# Edits to a minibinder against an actinomycete DUF2255 protein

The target, a DUF2255 family protein from Actinomycetes (possibly a single domain): MTELWTPDDLQRIASADELQIAPRRTDGTLRRWVPIWVVCVDEQVYVRTWYRRNTGWFAHVLDSHRACVRVPGLQTDVSVEHVGTGSERLRADVDTAYRTKYARYGTSTVDQMVAPEAAATTLLLAREQDRLS

The starting design, a 68-residue minibinder: QSEKEALRRFAIRTIDRIKRENPGLFDALLMQELLKFFERLFERKDEEDKDDEYIEFIVDVFLDYIEQ

Predicted starting complex, target first:
Amino acid sequence: MTELWTPDDLQRIASADELQIAPRRTDGTLRRWVPIWVVCVDEQVYVRTWYRRNTGWFAHVLDSHRACVRVPGLQTDVSVEHVGTGSERLRADVDTAYRTKYARYGTSTVDQMVAPEAAATTLLLAREQDRLS
Amino acid sequence: QSEKEALRRFAIRTIDRIKRENPGLFDALLMQELLKFFERLFERKDEEDKDDEYIEFIVDVFLDYIEQ
């Protein structure tokens, strides 16, 4: 069952310029933390890559579907779903979120993250809650 | 002296240069600029297997750099 992000967690992620992601191996250990861009759309958290899909953090999360993420004030496990370009509405909303959040870097830089190749890499990060009860 | 030690020092100097030329870049963009620079140093994709190992090494150098 997918867990919703809390409003506080969404605020922490939205206000952070970058998120660090550490893909989780199948044996449960974490790989190295990698800084990436992150956007929030309709209480969901999305990331992309524009560089090399077959190596590094992106390839690892596609293989394991699990990672740990952190921003100031928040560190949590996530499940990773490759949603790709998605529907026309999803594509437009995620593109707009990148353009809004990262506008200060100029349109040339942000255009690379909203290009078709980057949009096809879109991942949805779903919060995983502790099972303690 | 090892080829990898020389490459590490070159990568660190390259990171320092990119940071000086682009003050205010966050780590995600800095890493991307570093990788684009090293990609331009390669001429042919026929060395794709070496590219993967090479890219992973450069990423590890970068991650070490920002952890200090």
């Amino acid at each position: 069952m997918t867990e919703l992000w809390t409003p506080d967690d969404l605020q922490r992620i939205a206000s952070a310029d970058e998120l660090q992601i550490a893909p989780r191996r199948t044996d449960g250990t974490l790989r190295r933390w990698v800084p990436i861009w992150v956007v929030c759309v309709d209480e969901q958290v999305y990331v992309r890559t524009w560089y090399r899909r077959n190596t590094g953090w992106f390839a690892h999360v596609l293989d394991s579907h699990r990672a740990c993420v952190r921003v100031p004030g928040l560190q949590t496990d996530v499940s990773v779903e490759h949603v790709g370009t998605g529907s026309e509405r999803l594509r437009a909303d995620v593109d707009t979120a990148y353009r809004t959040k990262y506008a200060r870097y100029g349109t040339s830089t942000v255009d690379q993250m909203v290009a078709p190749e980057a949009a096809a890499t879109t991942l949805l990060l779903a919060r995983e809650q502790d099972r303690l009860s | 002296q090892s080829e990898k030690e020389a490459l590490r020092r070159f990568a660190i100097r390259t990171i320092d240069r990119i940071k000086r030329e682009n003050p205010g870049l966050f780590d995600a963009l800095l890493m991307q600029e570093l990788l684009k620079f090293f990609e331009r140093l390669f001429e042919r994709k026929d060395e794709e297997d070496k590219d993967d190992e090479y890219i992973e090494f450069i990423v590890d150098v970068f991650l070490d750099y920002i952890e200090q």

On the target, the site includes an acidic loop (Asp17, Glu18), a strand (Val34 to Ile36), nearby aromatics (Trp37, Trp50, Tyr51, Tyr105) and Arg32. The binder meets it with its second and third helices and the loop preceding the second. All structures and effects on binding come from a prediction model, not from measurement. Each variant is built on and compared with the working design, the best one so far. Edited positions always belong to the binder.

## The binder's loop and nearby helices

Variant 1 combines Phe26Ala, Leu35Lys, Ile55Val and Leu63His. The original side chains rest on the target's Asp17 and Glu18 (Phe26), Tyr51 (Leu35), Arg52 (Ile55), and Arg32 and Val34 (Leu63). The result is a large predicted loss, with no reliable placement of the binder. Shrinking or polarizing so many hydrophobic groups may remove too much packing, but no single edit can be blamed.

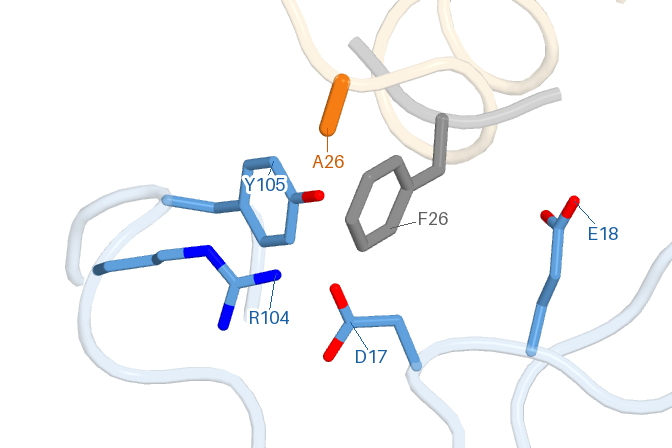
Phe26Ala overlaid on the earlier pose near target Asp17, Glu18 and Tyr105, with the old side chain gray, the new one orange and target residues blue. Only one of the repeated predictions is pictured each time, with dashes for its possible hydrogen bonds; a bond that most other predictions lack is treated as absent in the text.

Variant 2, Glu39Phe, replaces a glutamate that only grazes the target's Tyr51 and Arg52. By the model, it is far less likely to bind, and its position on the target becomes uncertain. The ring may be too bulky here, or a favorable charge near the arginine may be missed.

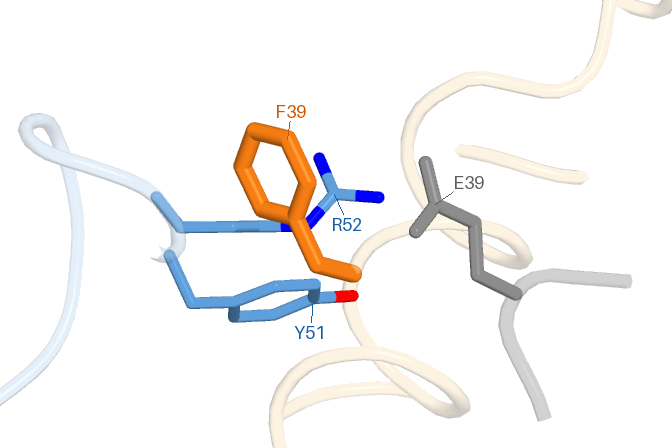
Glu39Phe overlaid on the earlier pose, beside target Tyr51 and Arg52.

Variant 3, Phe26Pro, changes the loop residue lying against the target's Asp17 and Glu18. This edit is expected to help. The proline packs against target Glu18 and Tyr105, and its constrained ring may steady the entry to the second helix, where the binder's backbone hydrogen-bonds to that glutamate. This becomes the working design.

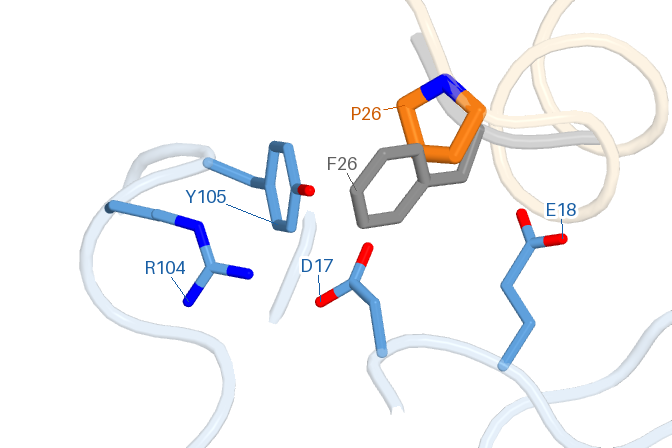
Phe26Pro with target Asp17, Glu18, Arg104 and Tyr105.

## Around the target's strand

Variant 4 pairs Glu33Asp with Phe62Gly. Glu33 has no consistent partner on the target, and Phe62 only brushes target Pro35. The pair is predicted to weaken binding. Neither new residue makes a lasting contact, and the binder's Met31 leaves target Val34. Both substitutions are less helix-friendly, so the effect may act through the binder's own fold.

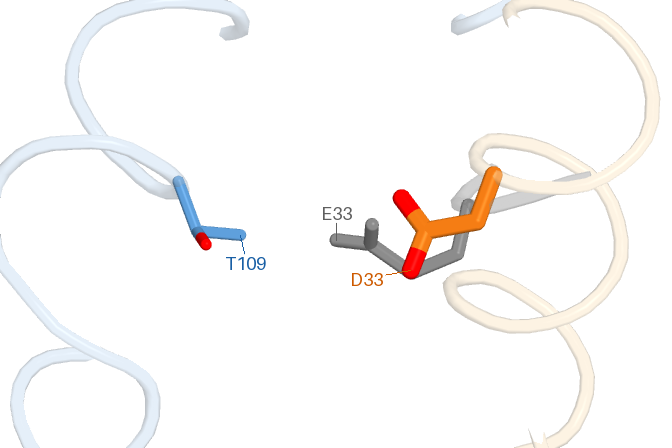
Glu33Asp, with target Thr109 nearby.

Variant 5 carries Asp27Glu and Leu63Glu. Asp27 lies on the target's Pro35 and makes a backbone hydrogen bond to its Glu18, despite their like charges; Leu63 covers target Arg32 and Val34. A large predicted loss follows, and the model finds no convincing binding mode. A carboxylate could suit the arginine but would cover the valine poorly, while the longer acid at 27 might add repulsion.

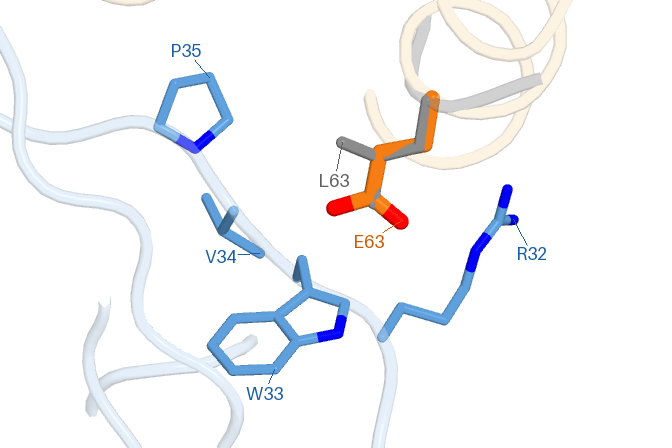
Leu63Glu overlaid on the earlier pose, with target Arg32 through Pro35.

Variant 6 tests Phe62Leu alone, at the position that lightly meets target Pro35. It is expected to hurt badly. Leu62 has no stable target contact, the binder's Ala28 and Ile66 come off target Pro35, and its Met31 comes off target Val34. The phenylalanine probably holds these neighbors in place, although the contacts do not explain why the glycine-containing variant suffers less.

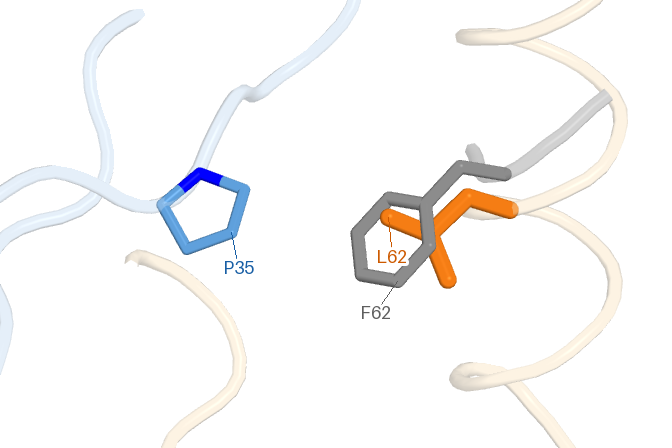
Phe62Leu near target Pro35.

Variant 7 introduces Pro26Met, Gln32Leu, Phe62Trp and Asp64Met. On the target, Pro26 touches Glu18 and Tyr105, Gln32 rests on Trp50, Phe62 skims Pro35, and Asp64 forms a salt bridge with Arg32. The model rates this variant much less likely to bind and cannot dock it with confidence. A looser loop, crowding at 62 and the missing charge are all plausible contributors.

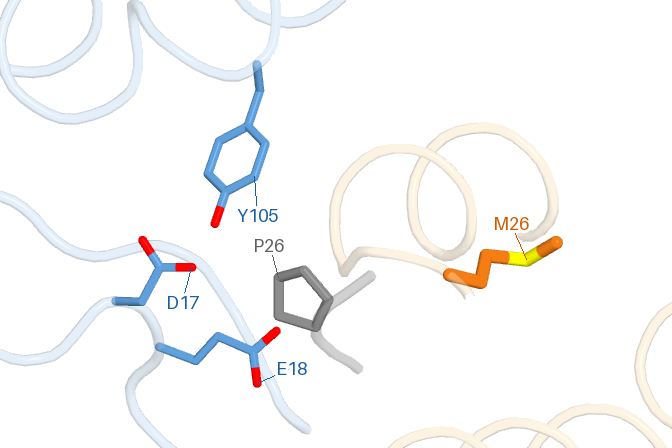
Pro26Met overlaid on the earlier pose, with target Asp17, Glu18 and Tyr105.

Variant 8 joins Ala28Gly to Leu35Phe. Ala28 nestles against the target's Glu18, Pro35 and Ile36, with a backbone hydrogen bond to Glu18, while Leu35 contacts target Trp50 and Tyr51. The outcome is a predicted loss. Gly28 keeps the hydrogen bond but none of the packing, and Phe35 reaches only Tyr51. The alanine's methyl group may fill a useful space, though either edit could be responsible.

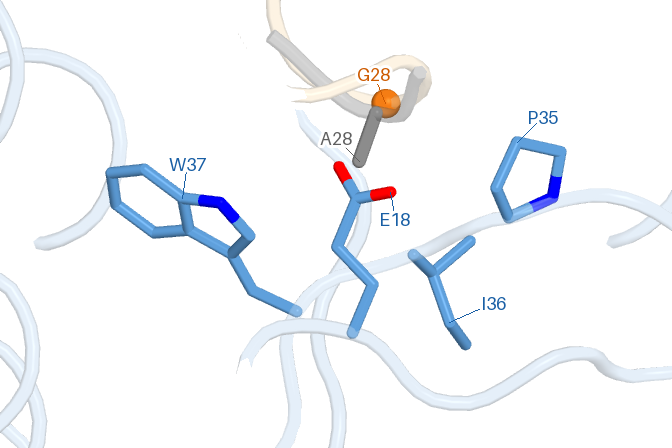
Ala28Gly with target Glu18, Pro35, Ile36 and Trp37.

Variant 9 makes Ala28Phe and Leu63Phe, at residues that contact the target's Glu18, Pro35 and Ile36, and its Arg32 and Val34, respectively. Binding is predicted to weaken sharply, and no dependable pose emerges. One or both rings may be too large for the space along the strand.

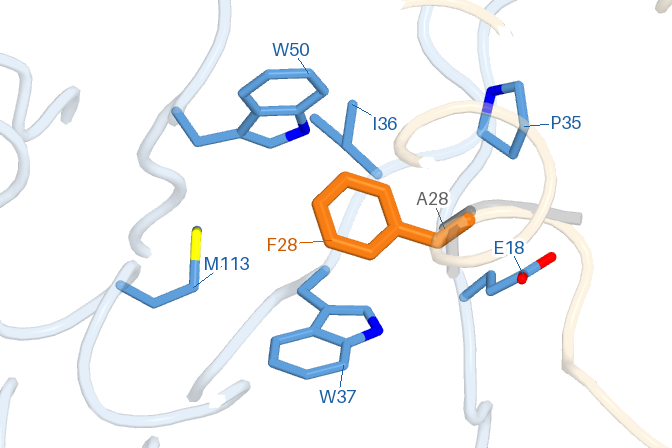
Ala28Phe among target Glu18, Pro35, Ile36, Trp37 and Trp50.

Variant 10 combines Leu63Lys and Ile66Ala. Leu63 sits on target Arg32 and Val34, and Ile66 on target Pro35. This variant is far less likely to bind, by the model, which leaves its placement unresolved. Lysine would bring a positive charge near the arginine, and alanine would cover less of the proline; either could be costly.

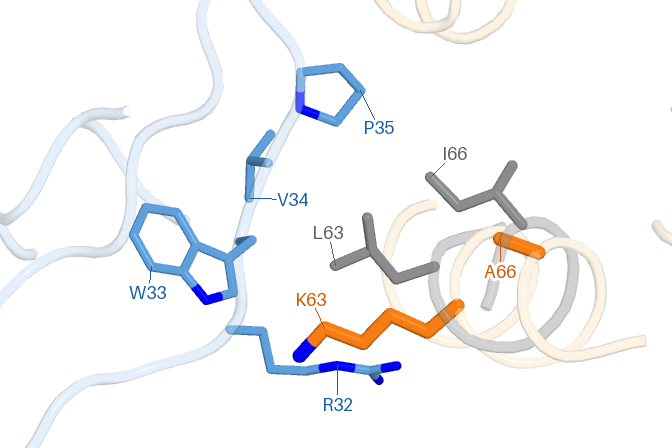
Leu63Lys and Ile66Ala overlaid on the earlier pose, with target Arg32 through Pro35.

Variant 11 consists of Ala28Arg and Asp52Glu. The alanine fits against target Glu18, Pro35 and Ile36, and the aspartate against target Thr55. The predicted loss is large. Arg28 keeps the backbone bond and reaches target Pro35, Trp37 and Trp50, while Glu52 stays on Thr55. However, the binder's Lys36 leaves target Trp50 and its Leu63 leaves target Val34, suggesting that the long arginine disturbs the fit.

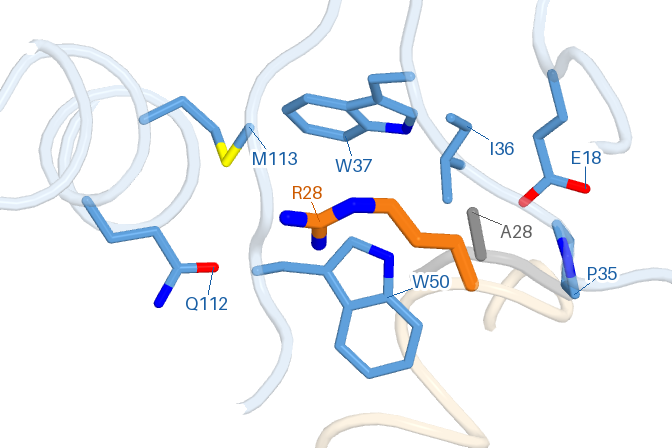
Ala28Arg with target Glu18, Pro35, Ile36, Trp37 and Trp50.

Variant 12 couples Ala28Ile, at the same site, with Asp60Leu, which replaces a salt-bridge partner of target Arg32. Together they are expected to hurt severely. Ile28 retains the backbone bond and touches target Glu18, Ile36 and Trp37, but Leu60 hardly reaches Arg32. The binder's Glu67 also loses its bridge to that arginine, and its Met31 and Lys36 leave target Val34 and Trp50. Both added bulk and lost charge could contribute.

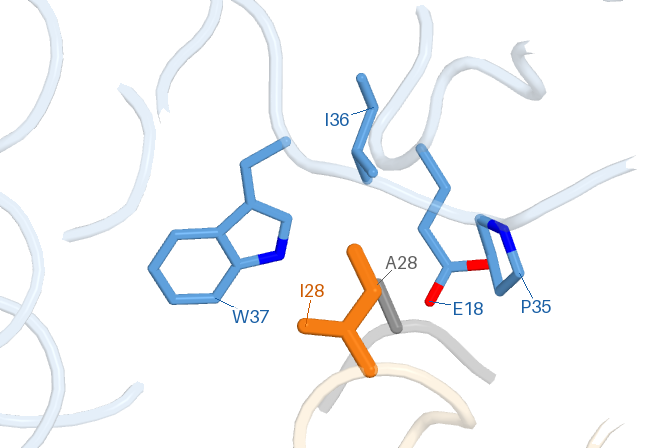
Ala28Ile with target Glu18, Pro35, Ile36 and Trp37.

## The target's aromatic patch and adjoining loop

Variant 13 brings Leu29Ala and Gln32Asn. Leu29 lies against target Trp37 and Tyr105, and Gln32 against target Trp50. By the model, this variant is more likely to bind. Ala29 makes only light contacts, while Asn32 stays on Trp50 and hydrogen-bonds to target Gln112. The binder's Ala28 now reaches Trp50, although its Lys36 leaves that ring. The shorter side chains may let the helix settle closer. Both edits enter the working design.

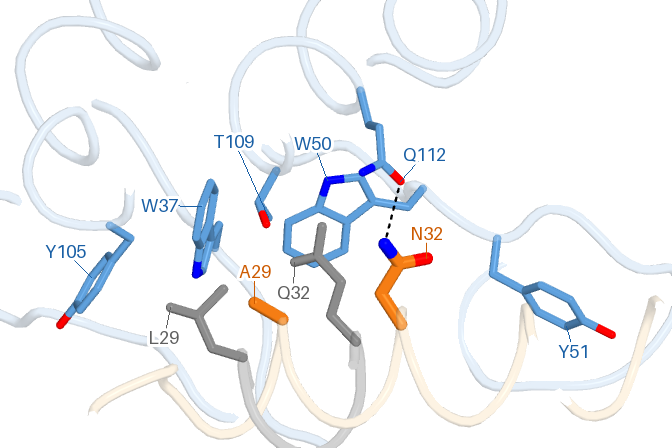
Leu29Ala and Gln32Asn with target Trp37, Trp50, Tyr105 and Gln112.

Variant 14 combines Met31Leu, Asp51Tyr, Ile55Leu and Glu56Asp. In the working design, Met31 contacts target Val34, Asp51 grazes target Arg53, Ile55 contacts target Tyr51, and Glu56 contacts target Thr55. The set is predicted to strengthen binding. Asp56 forms a salt bridge with Arg53, which the binder's Asp52 gives up, and a hydrogen bond with Thr55. Leu31 and Leu55 touch the target only lightly, and Tyr51 of the binder has no regular partner. The polar pairing is a plausible source of the gain but is not tested alone. All four edits are carried forward.

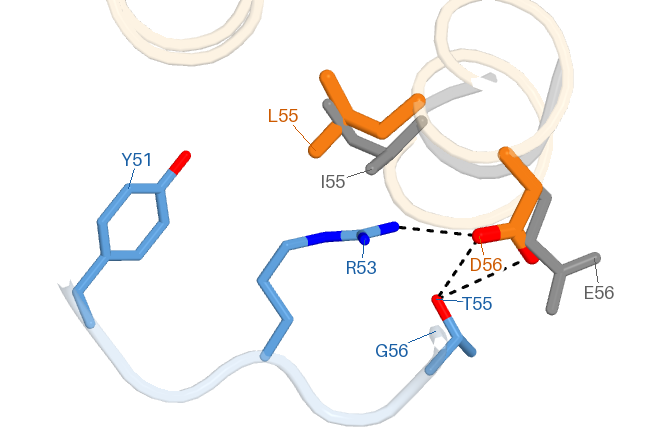
Glu56Asp and Ile55Leu with target Tyr51, Arg53, Thr55 and Gly56.

Variant 15 pairs Leu35Ala with Lys36Leu. Leu35 now just brushes target Tyr51 and Arg53, while Lys36 lies on that tyrosine and hydrogen-bonds to target Gln112. The changes are expected to hurt. Ala35 packs against the tyrosine, but Leu36 scarcely meets Gln112. The binder's Glu39 loses its hold on the tyrosine, and its Leu55 replaces its Asp52 against target Thr55. The lost hydrogen bonds may matter, though the edits' shares are unknown.

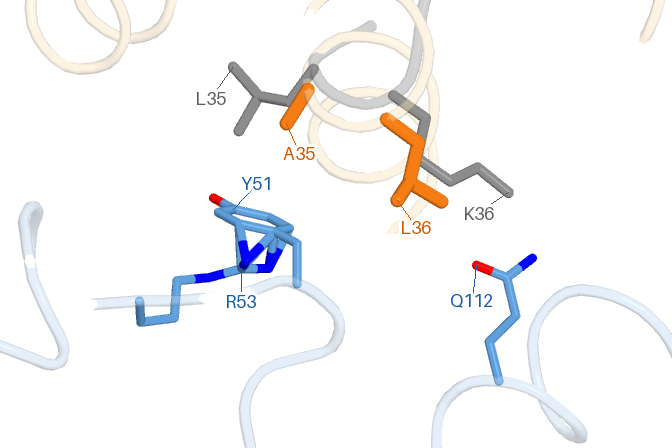
Lys36Leu and Leu35Ala with target Tyr51, Arg53 and Gln112.

Variant 16 combines Lys36Leu with Glu39Val. Both original residues rest on target Tyr51; Glu39 hydrogen-bonds to it, and Lys36 to target Gln112. Predicted binding is essentially unchanged. The pose shifts, with Leu36 against target Trp50, Ser108, Thr109 and Gln112, and Val39 against Trp50. The binder's Pro26 moves from target Glu18 and Trp37 to Asp17. New packing apparently offsets the lost polar contacts, and the working design stays as it is.

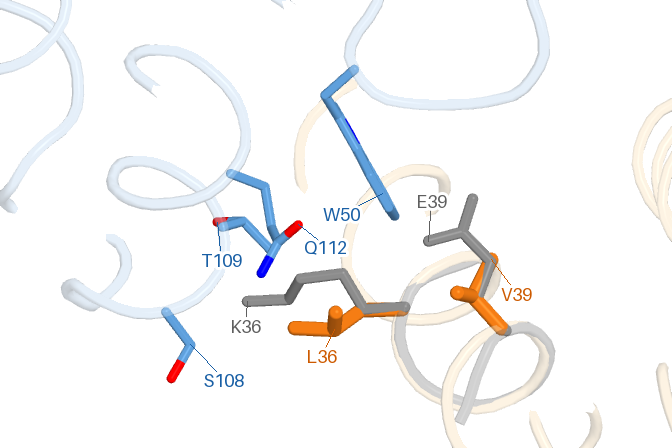
Lys36Leu and Glu39Val, with the old binder overlaid on the new pose beside target Trp50, Ser108, Thr109 and Gln112.

Variant 17, Ala29Leu, restores the starting residue where alanine lightly touches target Glu18, Trp37, Trp50 and Thr109. It is less likely to bind, by the model. Leu29 packs against target Trp37, Trp50, Tyr105 and Thr109, but the binder's Pro26 loses target Glu18 and Trp37, and its Ile66 loses target Pro35. This isolated reversal supports alanine: leucine seems to gain local contact by displacing other parts of the binder.

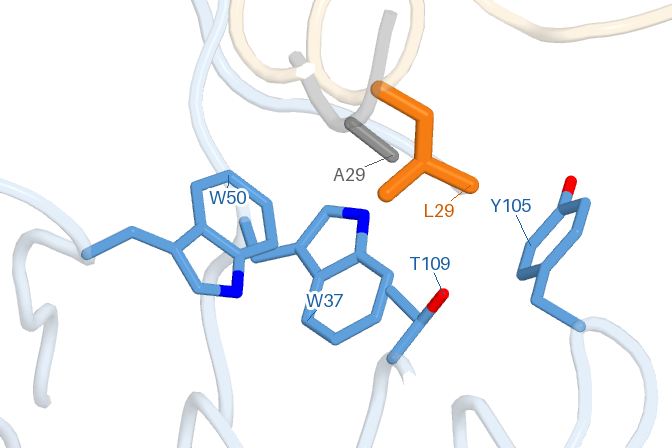
Ala29Leu with target Trp37, Trp50, Tyr105 and Thr109.

## The edges of the interface

Variant 18, Lys45Glu, reverses the charge of a residue with no persistent target contact. The model sees no real difference in binding. The glutamate also stays clear of the target, which probably explains the tolerance, and the edit is not kept.

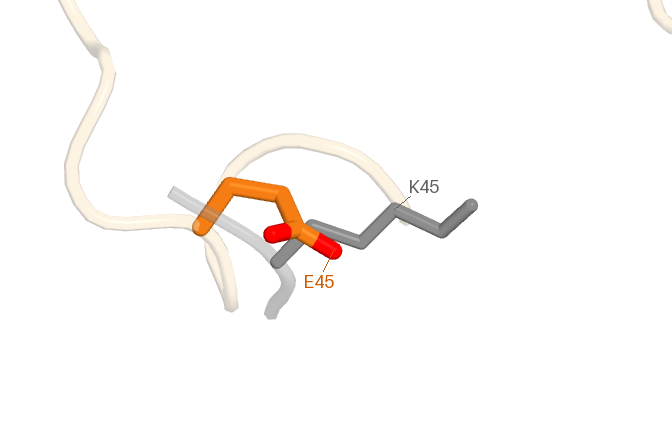
Lys45Glu, with no target residue near enough to show.

Variant 19 joins Leu25Ala to Lys36Leu. Leu25 has no consistent target partner, whereas Lys36 engages target Tyr51 and Gln112. The result is a predicted loss. Ala25 grazes target Tyr105, Leu36 lies on target Trp50, Ser108, Thr109 and Gln112, and the binder's Asn32 gains a hydrogen bond to Trp50. Meanwhile, the binder's Pro26 leaves target Glu18 and Trp37, and its Ala28 leaves Trp50. Variant 16 tolerates similar changes, so these contacts alone do not explain the outcome.

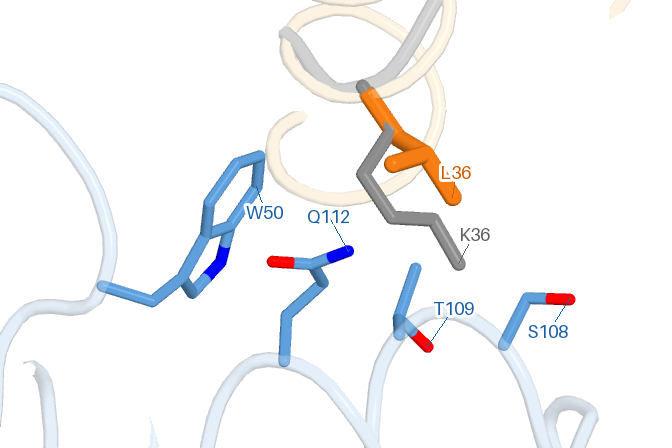
Lys36Leu, with the old binder overlaid on the new pose beside target Trp50, Ser108, Thr109 and Gln112.

## The interface as a whole

The best design overall is variant 14: QSEKEALRRFAIRTIDRIKRENPGLPDAALLNELLKFFERLFERKDEEDKYDEYLDFIVDVFLDYIEQ

It carries Phe26Pro, Leu29Ala, Met31Leu, Gln32Asn, Asp51Tyr, Ile55Leu and Glu56Asp. By the model, it is far more likely to bind than the starting design, and its interface is predicted with confidence.

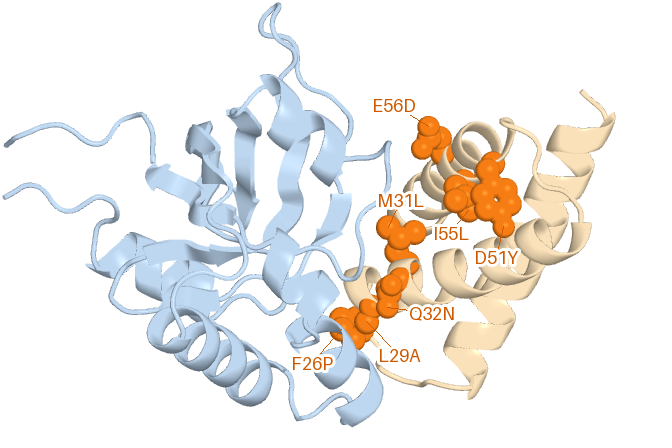
The whole final complex, with the target pale blue, the binder pale orange and side chains that differ from the start as orange spheres.

The predictions favor compact residues where the binder's second helix begins: proline at 26 against target Glu18, Trp37 and Tyr105, and alanine at 28 and 29. The backbone at 27 and 28 hydrogen-bonds to target Glu18. Further along, the binder's Asn32 and Lys36 bond to target Gln112, and its Glu39 to target Tyr51, although a hydrophobic pair at 36 and 39 does about as well in a shifted pose.

On the third helix, the favored pattern combines hydrophobic packing with acids. The binder's Leu63 and Ile66 cover target Val34 and Pro35, apparently supported by its Phe62. Its Asp56 pairs with target Arg53, and its Asp60, Asp64 and Glu67 with target Arg32.

Single edits argue against leucine at 29 or 62 and phenylalanine at 39. Combined edits suggest, less firmly, avoiding glycine or bulky residues at 28, charged or aromatic residues at 63, and removal of the acids facing target Arg32. On this target, the model appears to favor side chains that let both helices seat together over those that add contact at one spot.